The binder covers a patch of a Flavobacteriales sulfurtransferase where a loop with exposed backbone runs beside helices bearing hydrophobic, histidine and charged side chains. The binder is a nanobody of 123 residues.

Target sequence: MGLLEFIFGVKKRQVERYLKNGAIVLDVRTQRERDNGHIENSIHIPLDVLIHHVDDIKKLKKPIIVCCKSGVRSAKAAKFLVLNNIDAINGGGWITVKNKL

Starting binder: EVQLVESGGGLVQPGGSLRLSCAASGFTFDINLVIGWVRRAPGKGEELVARLYVAFGSTYYADSVKGRFTISADISKNTAYLQMNSLRVEDTAVYYCARLRYAGGNYYIPDIWGQGTLVTVSS

Computed backbone of the complex, before any changes:
Amino acid sequence: MGLLEFIFGVKKRQVERYLKNGAIVLDVRTQRERDNGHIENSIHIPLDVLIHHVDDIKKLKKPIIVCCKSGVRSAKAAKFLVLNNIDAINGGGWITVKNKL
Amino acid sequence: EVQLVESGGGLVQPGGSLRLSCAASGFTFDINLVIGWVRRAPGKGEELVARLYVAFGSTYYADSVKGRFTISADISKNTAYLQMNSLRVEDTAVYYCARLRYAGGNYYIPDIWGQGTLVTVSS
């Protein structure tokens, strides 16, 4: 069991813990990407307009799991949300998050 | 076939109220719905009257209707609404509902339109 598999296991448990605590999945991919497949009941706000929805997300008063295609956009989004006092984590790729549901 | 169908228009006196409905067929509303009401008055261009992002309850209203109009949606009925109170002659227009989608940047573009419902405010 390598270091990457251990780190990956820690992230998997974090996502599962957030889901048990009622977290909302936030998809930050483009509209076109979402139209071609998505997690049902996730909230969709493309990364380029996320700044305009900070107060909307705060009103949910729930932990946030951010996802995208590969994890790059969702890492940026999660960091931005945390800097705005929103409890958020990077869930990585949306297909990986979907498989944990 | 994907459609939005408006209803509830008609003739009303100034100060009166109307409730417009916008029903979807061929697709279902979900929490990511962004729905808007656009009106076109005789001899004038189009005006975005109200917009709702259902997941957040976030609304926009044109200054001309703030405090008088309320947009809402019932996802379980695939229907959005515009409650119009304290109607004025200036509110006379054809009212359209439209589903809005992100178009990049901070812009929404309608991708599904209704056929419109006429509201006439007159003595």
């Amino acid at each position: 069991m390598g270091l990457l598999e251990f780190i990956f296991g820690v992230k998997k448990r974090q996502v599962e813990r957030y889901l048990k605590n009622g977290a909302i999945v936030l998809d930050v991919r483009t509209q076109r990407e979402r139209d071609n497949g998505h997690i049902e009941n996730s909230i969709h706000i493309p990364l380029d307009v996320l700044i305009h929805h900070v107060d909307d997300i705060k009103k949910l008063k729930k932990p946030i799991i951010v996802c995208c295609k590969s994890g790059v956009r969702s890492a940026k989004a999660a960091k931005f949300l945390v800097l705005n006092n929103i409890d958020a984590i990077n869930g990585g790729g949306w297909i990986t998050v979907k498989n944990k549901l | 076939e994907v459609q939005l169908v408006e209803s509830g228009g008609g003739l009303v006196q100034p100060g009166g109220s109307l409730r417009l409905s916008c029903a979807a067929s061929g697709f279902t509303f979900d929490i990511n719905l962004v729905i808007g009401w656009v009106r076109r008055a005789p001899g004038k261009g189009e005006e975005l009257v109200a917009r709702l992002y259902v997941a957040f309850g976030s609304t926009y209203y044109a200054d001309s209707v703030k405090g008088r109009f309320t947009i809402s949606a019932d996802i379980s009925k695939n229907t959005a609404y515009l409650q119009m109170n304290s109607l004025r002659v200036e509110d006379t227009a054809v009212y359209y509902c439209a589903r809005l989608r992100y178009a990049g940047g901070n812009y929404y573009i309608p991708d599904i339109w209704g056929q419109g419902t006429l509201v006439t405010v007159s003595s």

All structures and effects here come from comparing computed models, not from measurement. Numbering runs sequentially along each chain rather than by an antibody scheme, and residues belong to the binder unless marked as the target's.

## Trial 1: N32V

N32 in CDR1 hydrogen-bonds to the backbone of target S42 and H44 and rests against target I43 and H44. With N32V, is predicted binding tightened or loosened?

Loosened greatly, by the look of it. The binder can no longer be placed reliably, probably because valine has no amide to pair with that backbone.

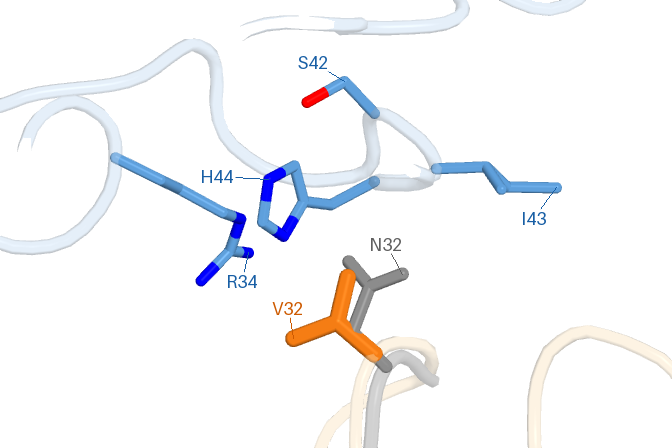
N32V on the earlier pose, with the old side chain gray, the new one orange, and target R34, S42, I43 and H44 blue. Throughout, dashed lines are the polar contacts of just the one model drawn; some don't hold up in repeat predictions, and the text doesn't count them.

## Trial 2: F56N, S58F, R101G

In CDR2, F56 lies against target I43, I45, D56 and L60, and S58 hydrogen-bonds to target D56. R101 in CDR3 contacts target Q31 and forms a salt bridge with target D35. Is the binder improved by F56N, S58F and R101G?

It appears not; predicted binding worsens sharply, leaving no dependable pose. Lost hydrophobic contact may contribute, but the three effects cannot be separated.

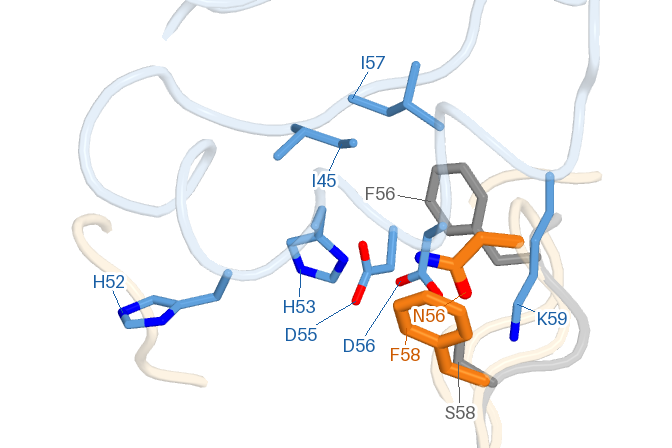
F56N and S58F on the earlier pose, near target I45, H53 and D56.

## Trial 3: R101N

R101 reaches target Q31 and D35. Is predicted binding worse or better with R101N alone?

Worse, and the pose becomes uncertain. Short, neutral asparagine probably cannot span the same distance.

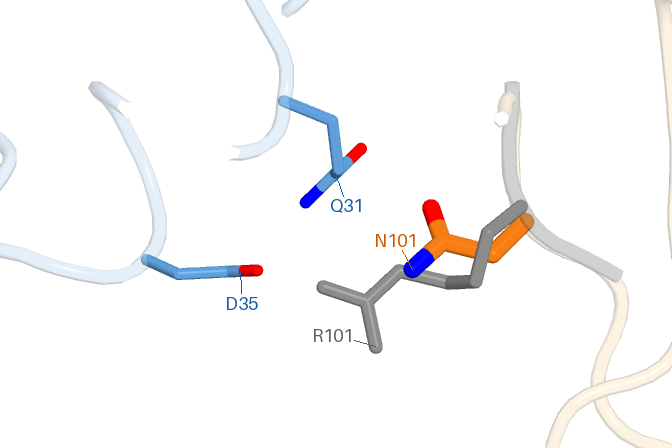
R101N beside target Q31 and D35.

## Trial 4: N32Y

N32 holds the backbone of target S42 and H44. Is modelled binding preserved, improved or reduced following N32Y?

Greatly reduced, with no settled pose. Tyrosine can form hydrogen bonds, but its ring is probably too large for the place where the amide fits.

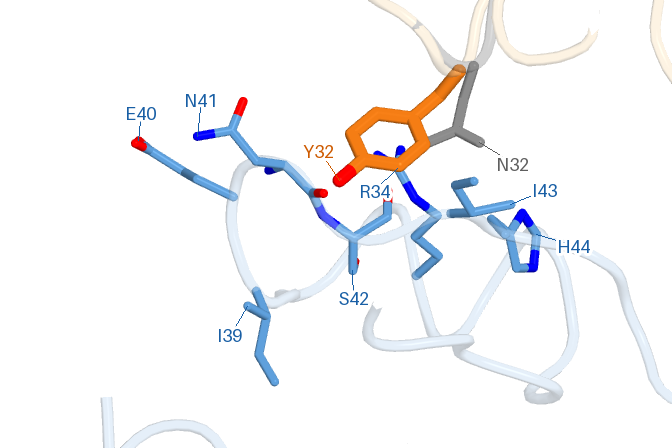
N32Y on the earlier pose, near target R34, S42, I43 and H44.

## Trial 5: G104P

G104 in CDR3 only grazes target D48. What does G104P do to predicted affinity?

It increases, and G104P enters the working design. Proline makes no lasting target contact, while G105 loses its backbone hydrogen bond to target D48 and N106 its contact with target H52. The contacts do not explain the gain; proline may stiffen the loop in a useful shape.

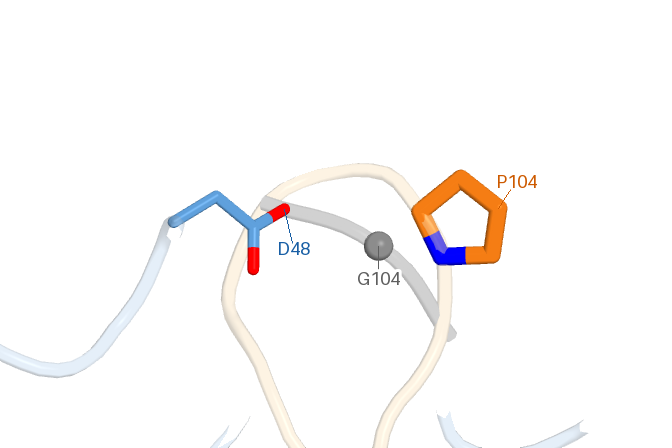
G104P beside target D48.

## Trial 6: D30G, F56K, Y102F

D30 in CDR1 forms a salt bridge with target R34, and F56 covers the hydrophobic patch. Y102 in CDR3 now hydrogen-bonds to the target's H44 backbone and lies along its H44, I45, P46 and V49. Do D30G, F56K and Y102F tighten or loosen predicted binding?

They seem to loosen it severely, and no reliable pose emerges. A lost charge pair, a lysine among hydrophobic groups and a missing hydroxyl could each contribute.

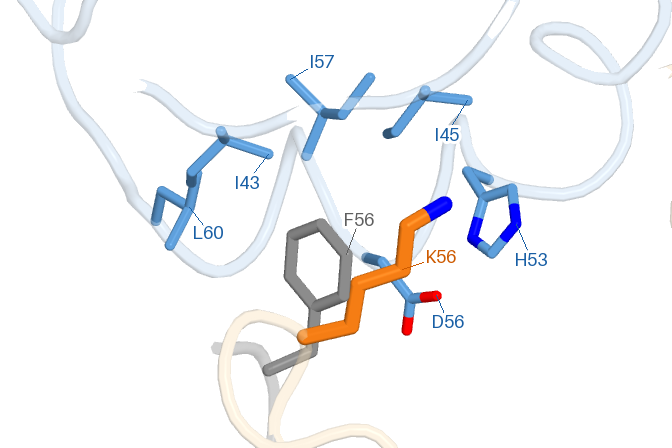
F56K on the earlier pose, near target I43, I45, D56 and L60.

## Trial 7: S58A, Y102N, N106D

S58 bonds to target D56, Y102 lies along the target loop, and N106 brushes target V49. Is the binder improved by S58A, Y102N and N106D?

It appears not; predicted binding hardly changes, and none is kept. A58 only skims target D56, and R101 loses its salt bridge. New contacts may compensate: N102 meets target V49 and hydrogen-bonds to target H53, while D106 rests on target H52.

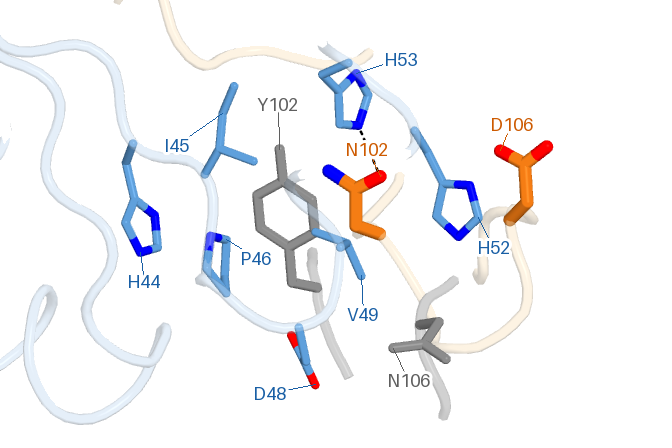
Y102N and N106D near target H44, V49, H52 and H53.

## Trial 8: A55W

A55 in CDR2 sits against target I43. Is computed binding worse or better with A55W?

Much worse, with no trustworthy placement. A space that suits a methyl group probably cannot hold an indole ring.

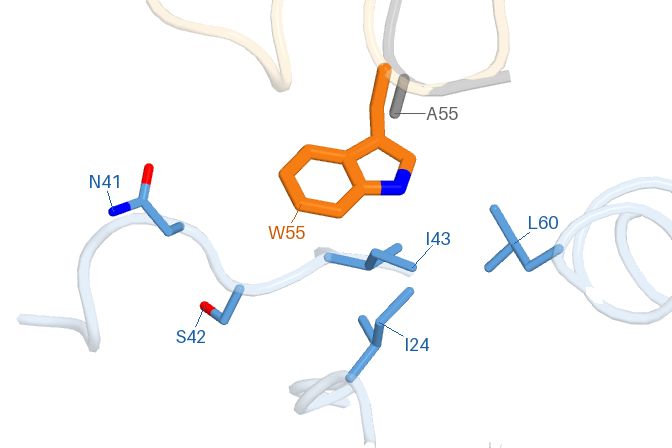
A55W near target N41, I43 and L60.

## Trial 9: N106D

N106 lightly touches target V49. Is predicted binding preserved, improved or reduced following N106D alone?

Preserved, and the change is not kept. Aspartate finds no stable partner on the target, which may be why its charge matters little.

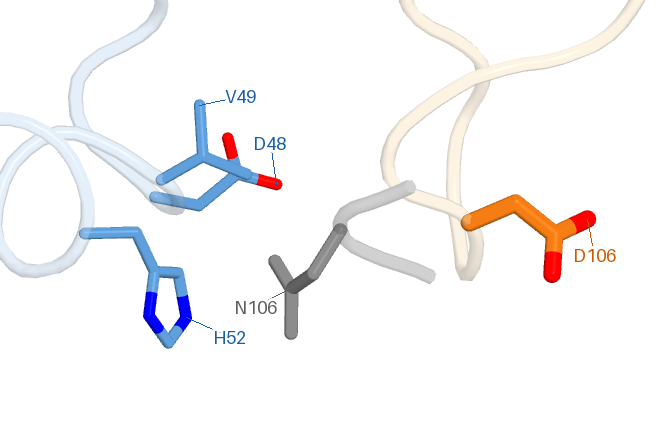
N106D near target D48, V49 and H52.

## Trial 10: N32I, F56K, S58N

N32 bonds to the target backbone, F56 covers the hydrophobic patch, and S58 bonds to target D56. How do N32I, F56K and S58N affect predicted affinity?

It falls steeply, and the pose is unresolved. Making a polar contact hydrophobic and a hydrophobic contact charged probably mismatches both sites, though no single change can be blamed.

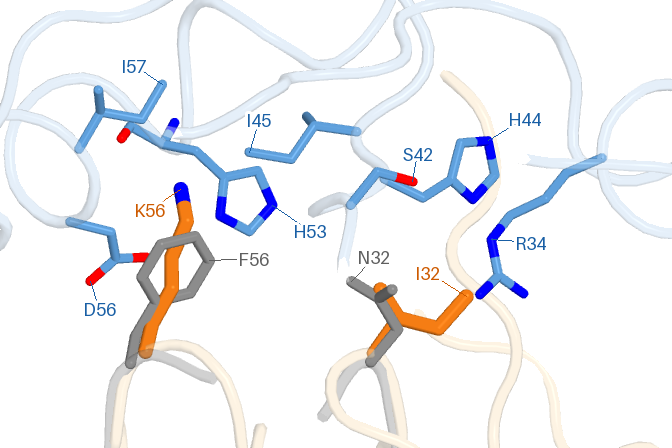
F56K and N32I on the earlier pose, near target S42, H44, I45 and D56.

## Trial 11: S58T, Y102P, N106G

S58 bonds to target D56, Y102 lies along the target loop, and N106 grazes target V49. With S58T, Y102P and N106G, is modelled binding tightened or loosened?

Tightened, by the look of it, and all three join the working design. T58 keeps the hydrogen bond, while P102 only brushes target V49 and H53. The backbones of G105 and G106 now bond to target H52, and P104 settles against target V49. Y53 loses its hydrogen bond to the target's H44 backbone, and R101 its salt bridge. A reshaped CDR3 may outweigh those losses, but the credit belongs to the set.

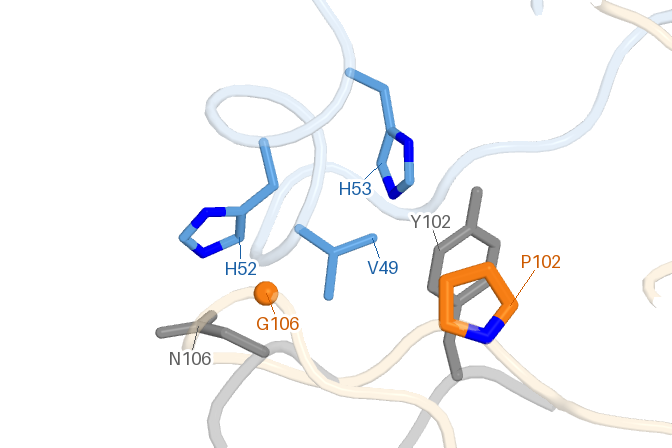
Y102P and N106G near target V49, H52 and H53, with the old binder laid onto the new pose.

## Trial 12: Y108E

Y108 in CDR3 makes only glancing contact with target H53. Is the binder improved by Y108E?

It appears not; predicted binding worsens greatly, with no clear pose. So light a contact hardly explains this, but the ring may support the shape of CDR3.

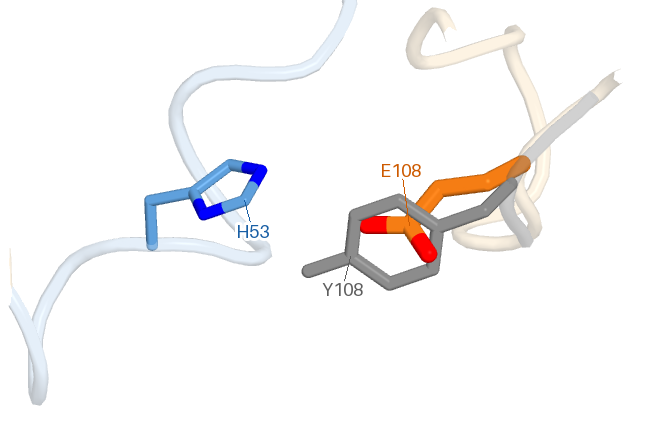
Y108E beside target H53.

## Trial 13: P102E

P102 skims target V49 and H53. Is predicted binding worse or better with P102E?

Worse. Glutamate presses against both and hydrogen-bonds to target H53, but P104 loses its packing against target V49 and G105 its bond to target H52. The local gain seems to cost the rest of the loop its fit.

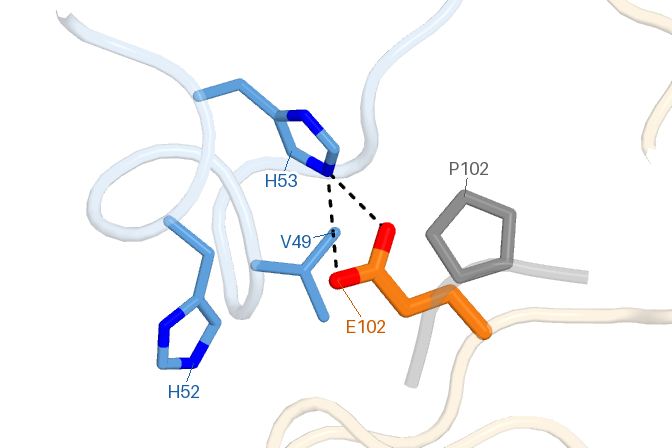
P102E near target V49, H52 and H53.

## Trial 14: A103L

A103 in CDR3 just reaches target V49 and H52. Is computed binding preserved, improved or reduced following A103L?

Preserved, and alanine stays. Leucine touches the same residues just as lightly, although P104 gains contact with target D48. The extra bulk probably lies mostly outside the interface.

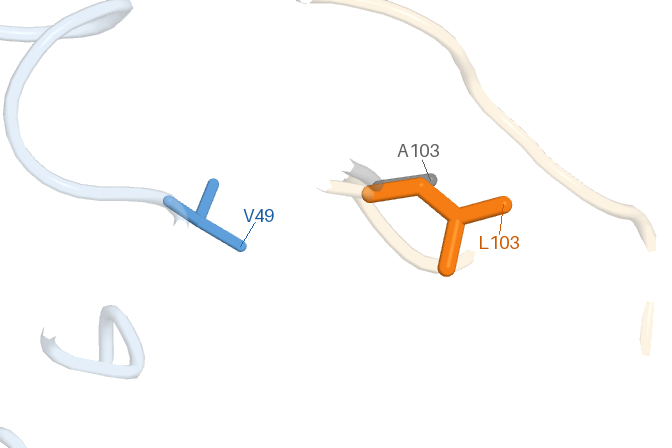
A103L beside target V49.

## Trial 15: R101S

R101 now rests on target Q31 without its salt bridge. What effect does R101S have on predicted affinity?

It drops sharply, leaving the placement uncertain. Since asparagine also fares worse here, arginine's long side chain may matter beyond any charge pairing.

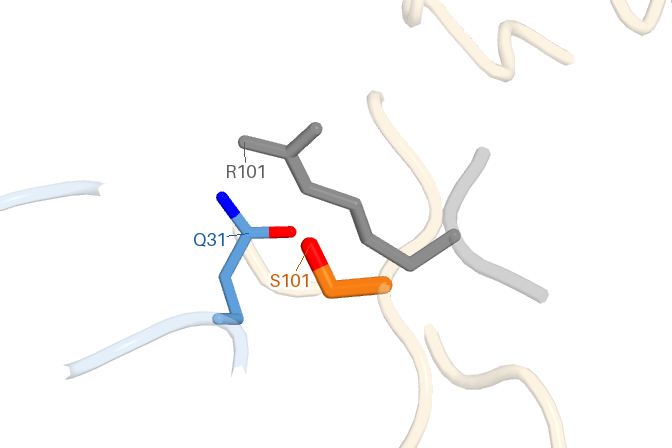
R101S beside target Q31.

## Trial 16: I31Y, N32L, G106S

I31 in CDR1 grazes target N41, S42 and I43, N32 holds the target backbone, and G106 bonds to target H52. Do I31Y, N32L and G106S tighten or loosen predicted binding?

They appear to loosen it greatly, with no dependable pose. Loss of the N32 amide would fit the earlier trials, though the other changes may add to the harm.

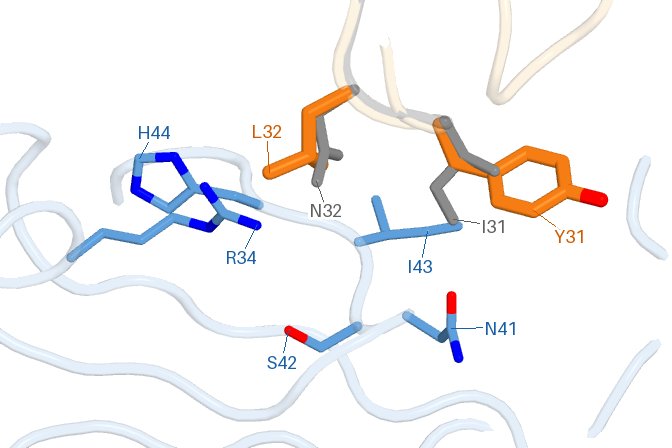
N32L and I31Y on the earlier pose, near target N41, S42, I43 and H44.

## Trial 17: A103G

A103 has only faint contact with target V49 and H52. Is the binder improved by A103G?

It appears not; predicted binding is far weaker. Glycine makes no consistent target contact, and P104 no longer sits snugly against target V49. Because leucine is tolerated, a side chain here may serve mainly to restrain the backbone.

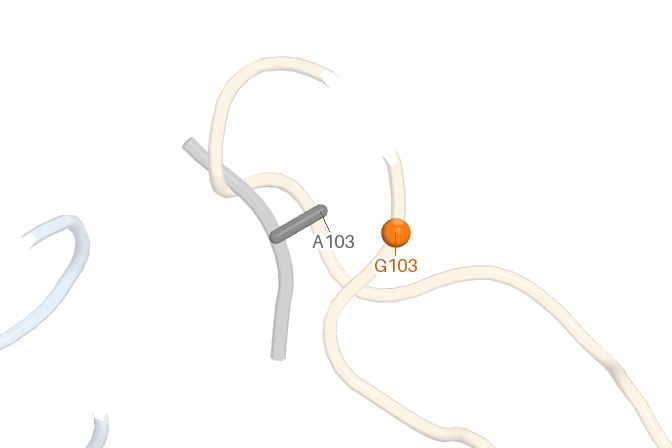
A103G, with the old binder laid onto the new pose.

## Trial 18: F56K

F56 nestles among target I43, I45, D56, I57 and L60. Is modelled binding worse or better with F56K alone?

Much worse, and no reliable pose remains. Lysine could in principle pair with target D56, but the mostly hydrophobic surroundings probably favor the ring.

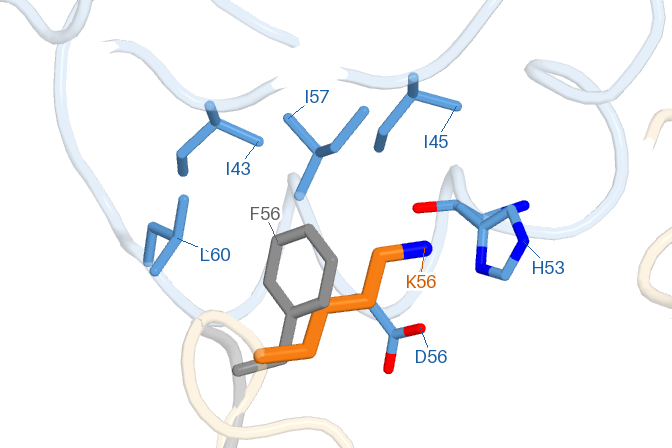
F56K on the earlier pose, near target I43, I45, D56, I57 and L60.

## Trial 19: V34I

V34 in CDR1 has no lasting contact with the target. How does V34I affect predicted affinity?

It increases, and V34I joins the working design. Isoleucine also makes no regular target contact, but P102 now sits more closely against target V49. The extra methylene may act indirectly, through packing within the binder.

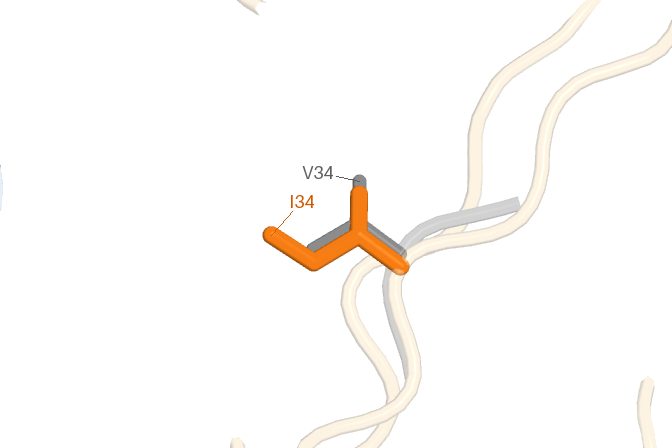
A close-up of V34I.

## What this target wants

The best design carries V34I, S58T, Y102P, G104P and N106G, and is predicted to bind far better than the start, with a confidently modelled interface.

Final binder: EVQLVESGGGLVQPGGSLRLSCAASGFTFDINLIIGWVRRAPGKGEELVARLYVAFGTTYYADSVKGRFTISADISKNTAYLQMNSLRVEDTAVYYCARLRPAPGGYYIPDIWGQGTLVTVSS

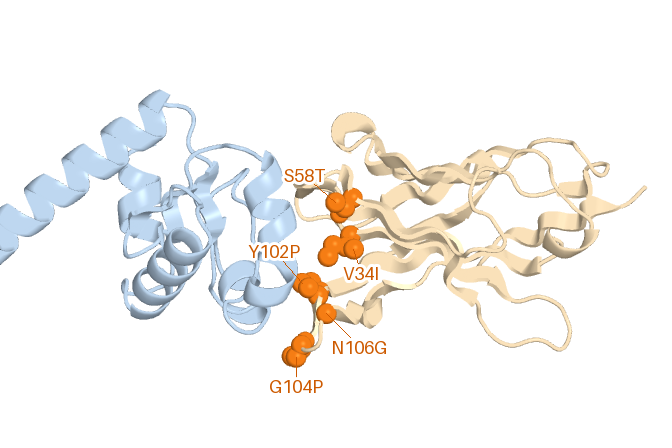
The final complex, with the target pale blue, the binder pale orange and side chains that differ from the start as orange spheres.

The predictions favor a small amide at binder position 32 for the backbone of target S42 and H44, and a hydrophobic ring at 56 for target I43, I45, I57 and L60. They also favor a small residue at 55, a long arginine at 101 against target Q31, and tyrosine at 108 against target H53. D30 pairs with target R34, I31 meets target N41 and Y53 meets target H53, though no trial isolates these roles.

In CDR3, shape seems to count for more than added contacts. The favored loop sets prolines 102 and 104 against target V49 and offers the backbones of glycines 105 and 106 to target H52, perhaps helped indirectly by I34. The predictions disfavor hydrophobic or bulky replacements at 32, tryptophan at 55, lysine at 56, short side chains at 101, glutamate at 102 or 108, and glycine at 103.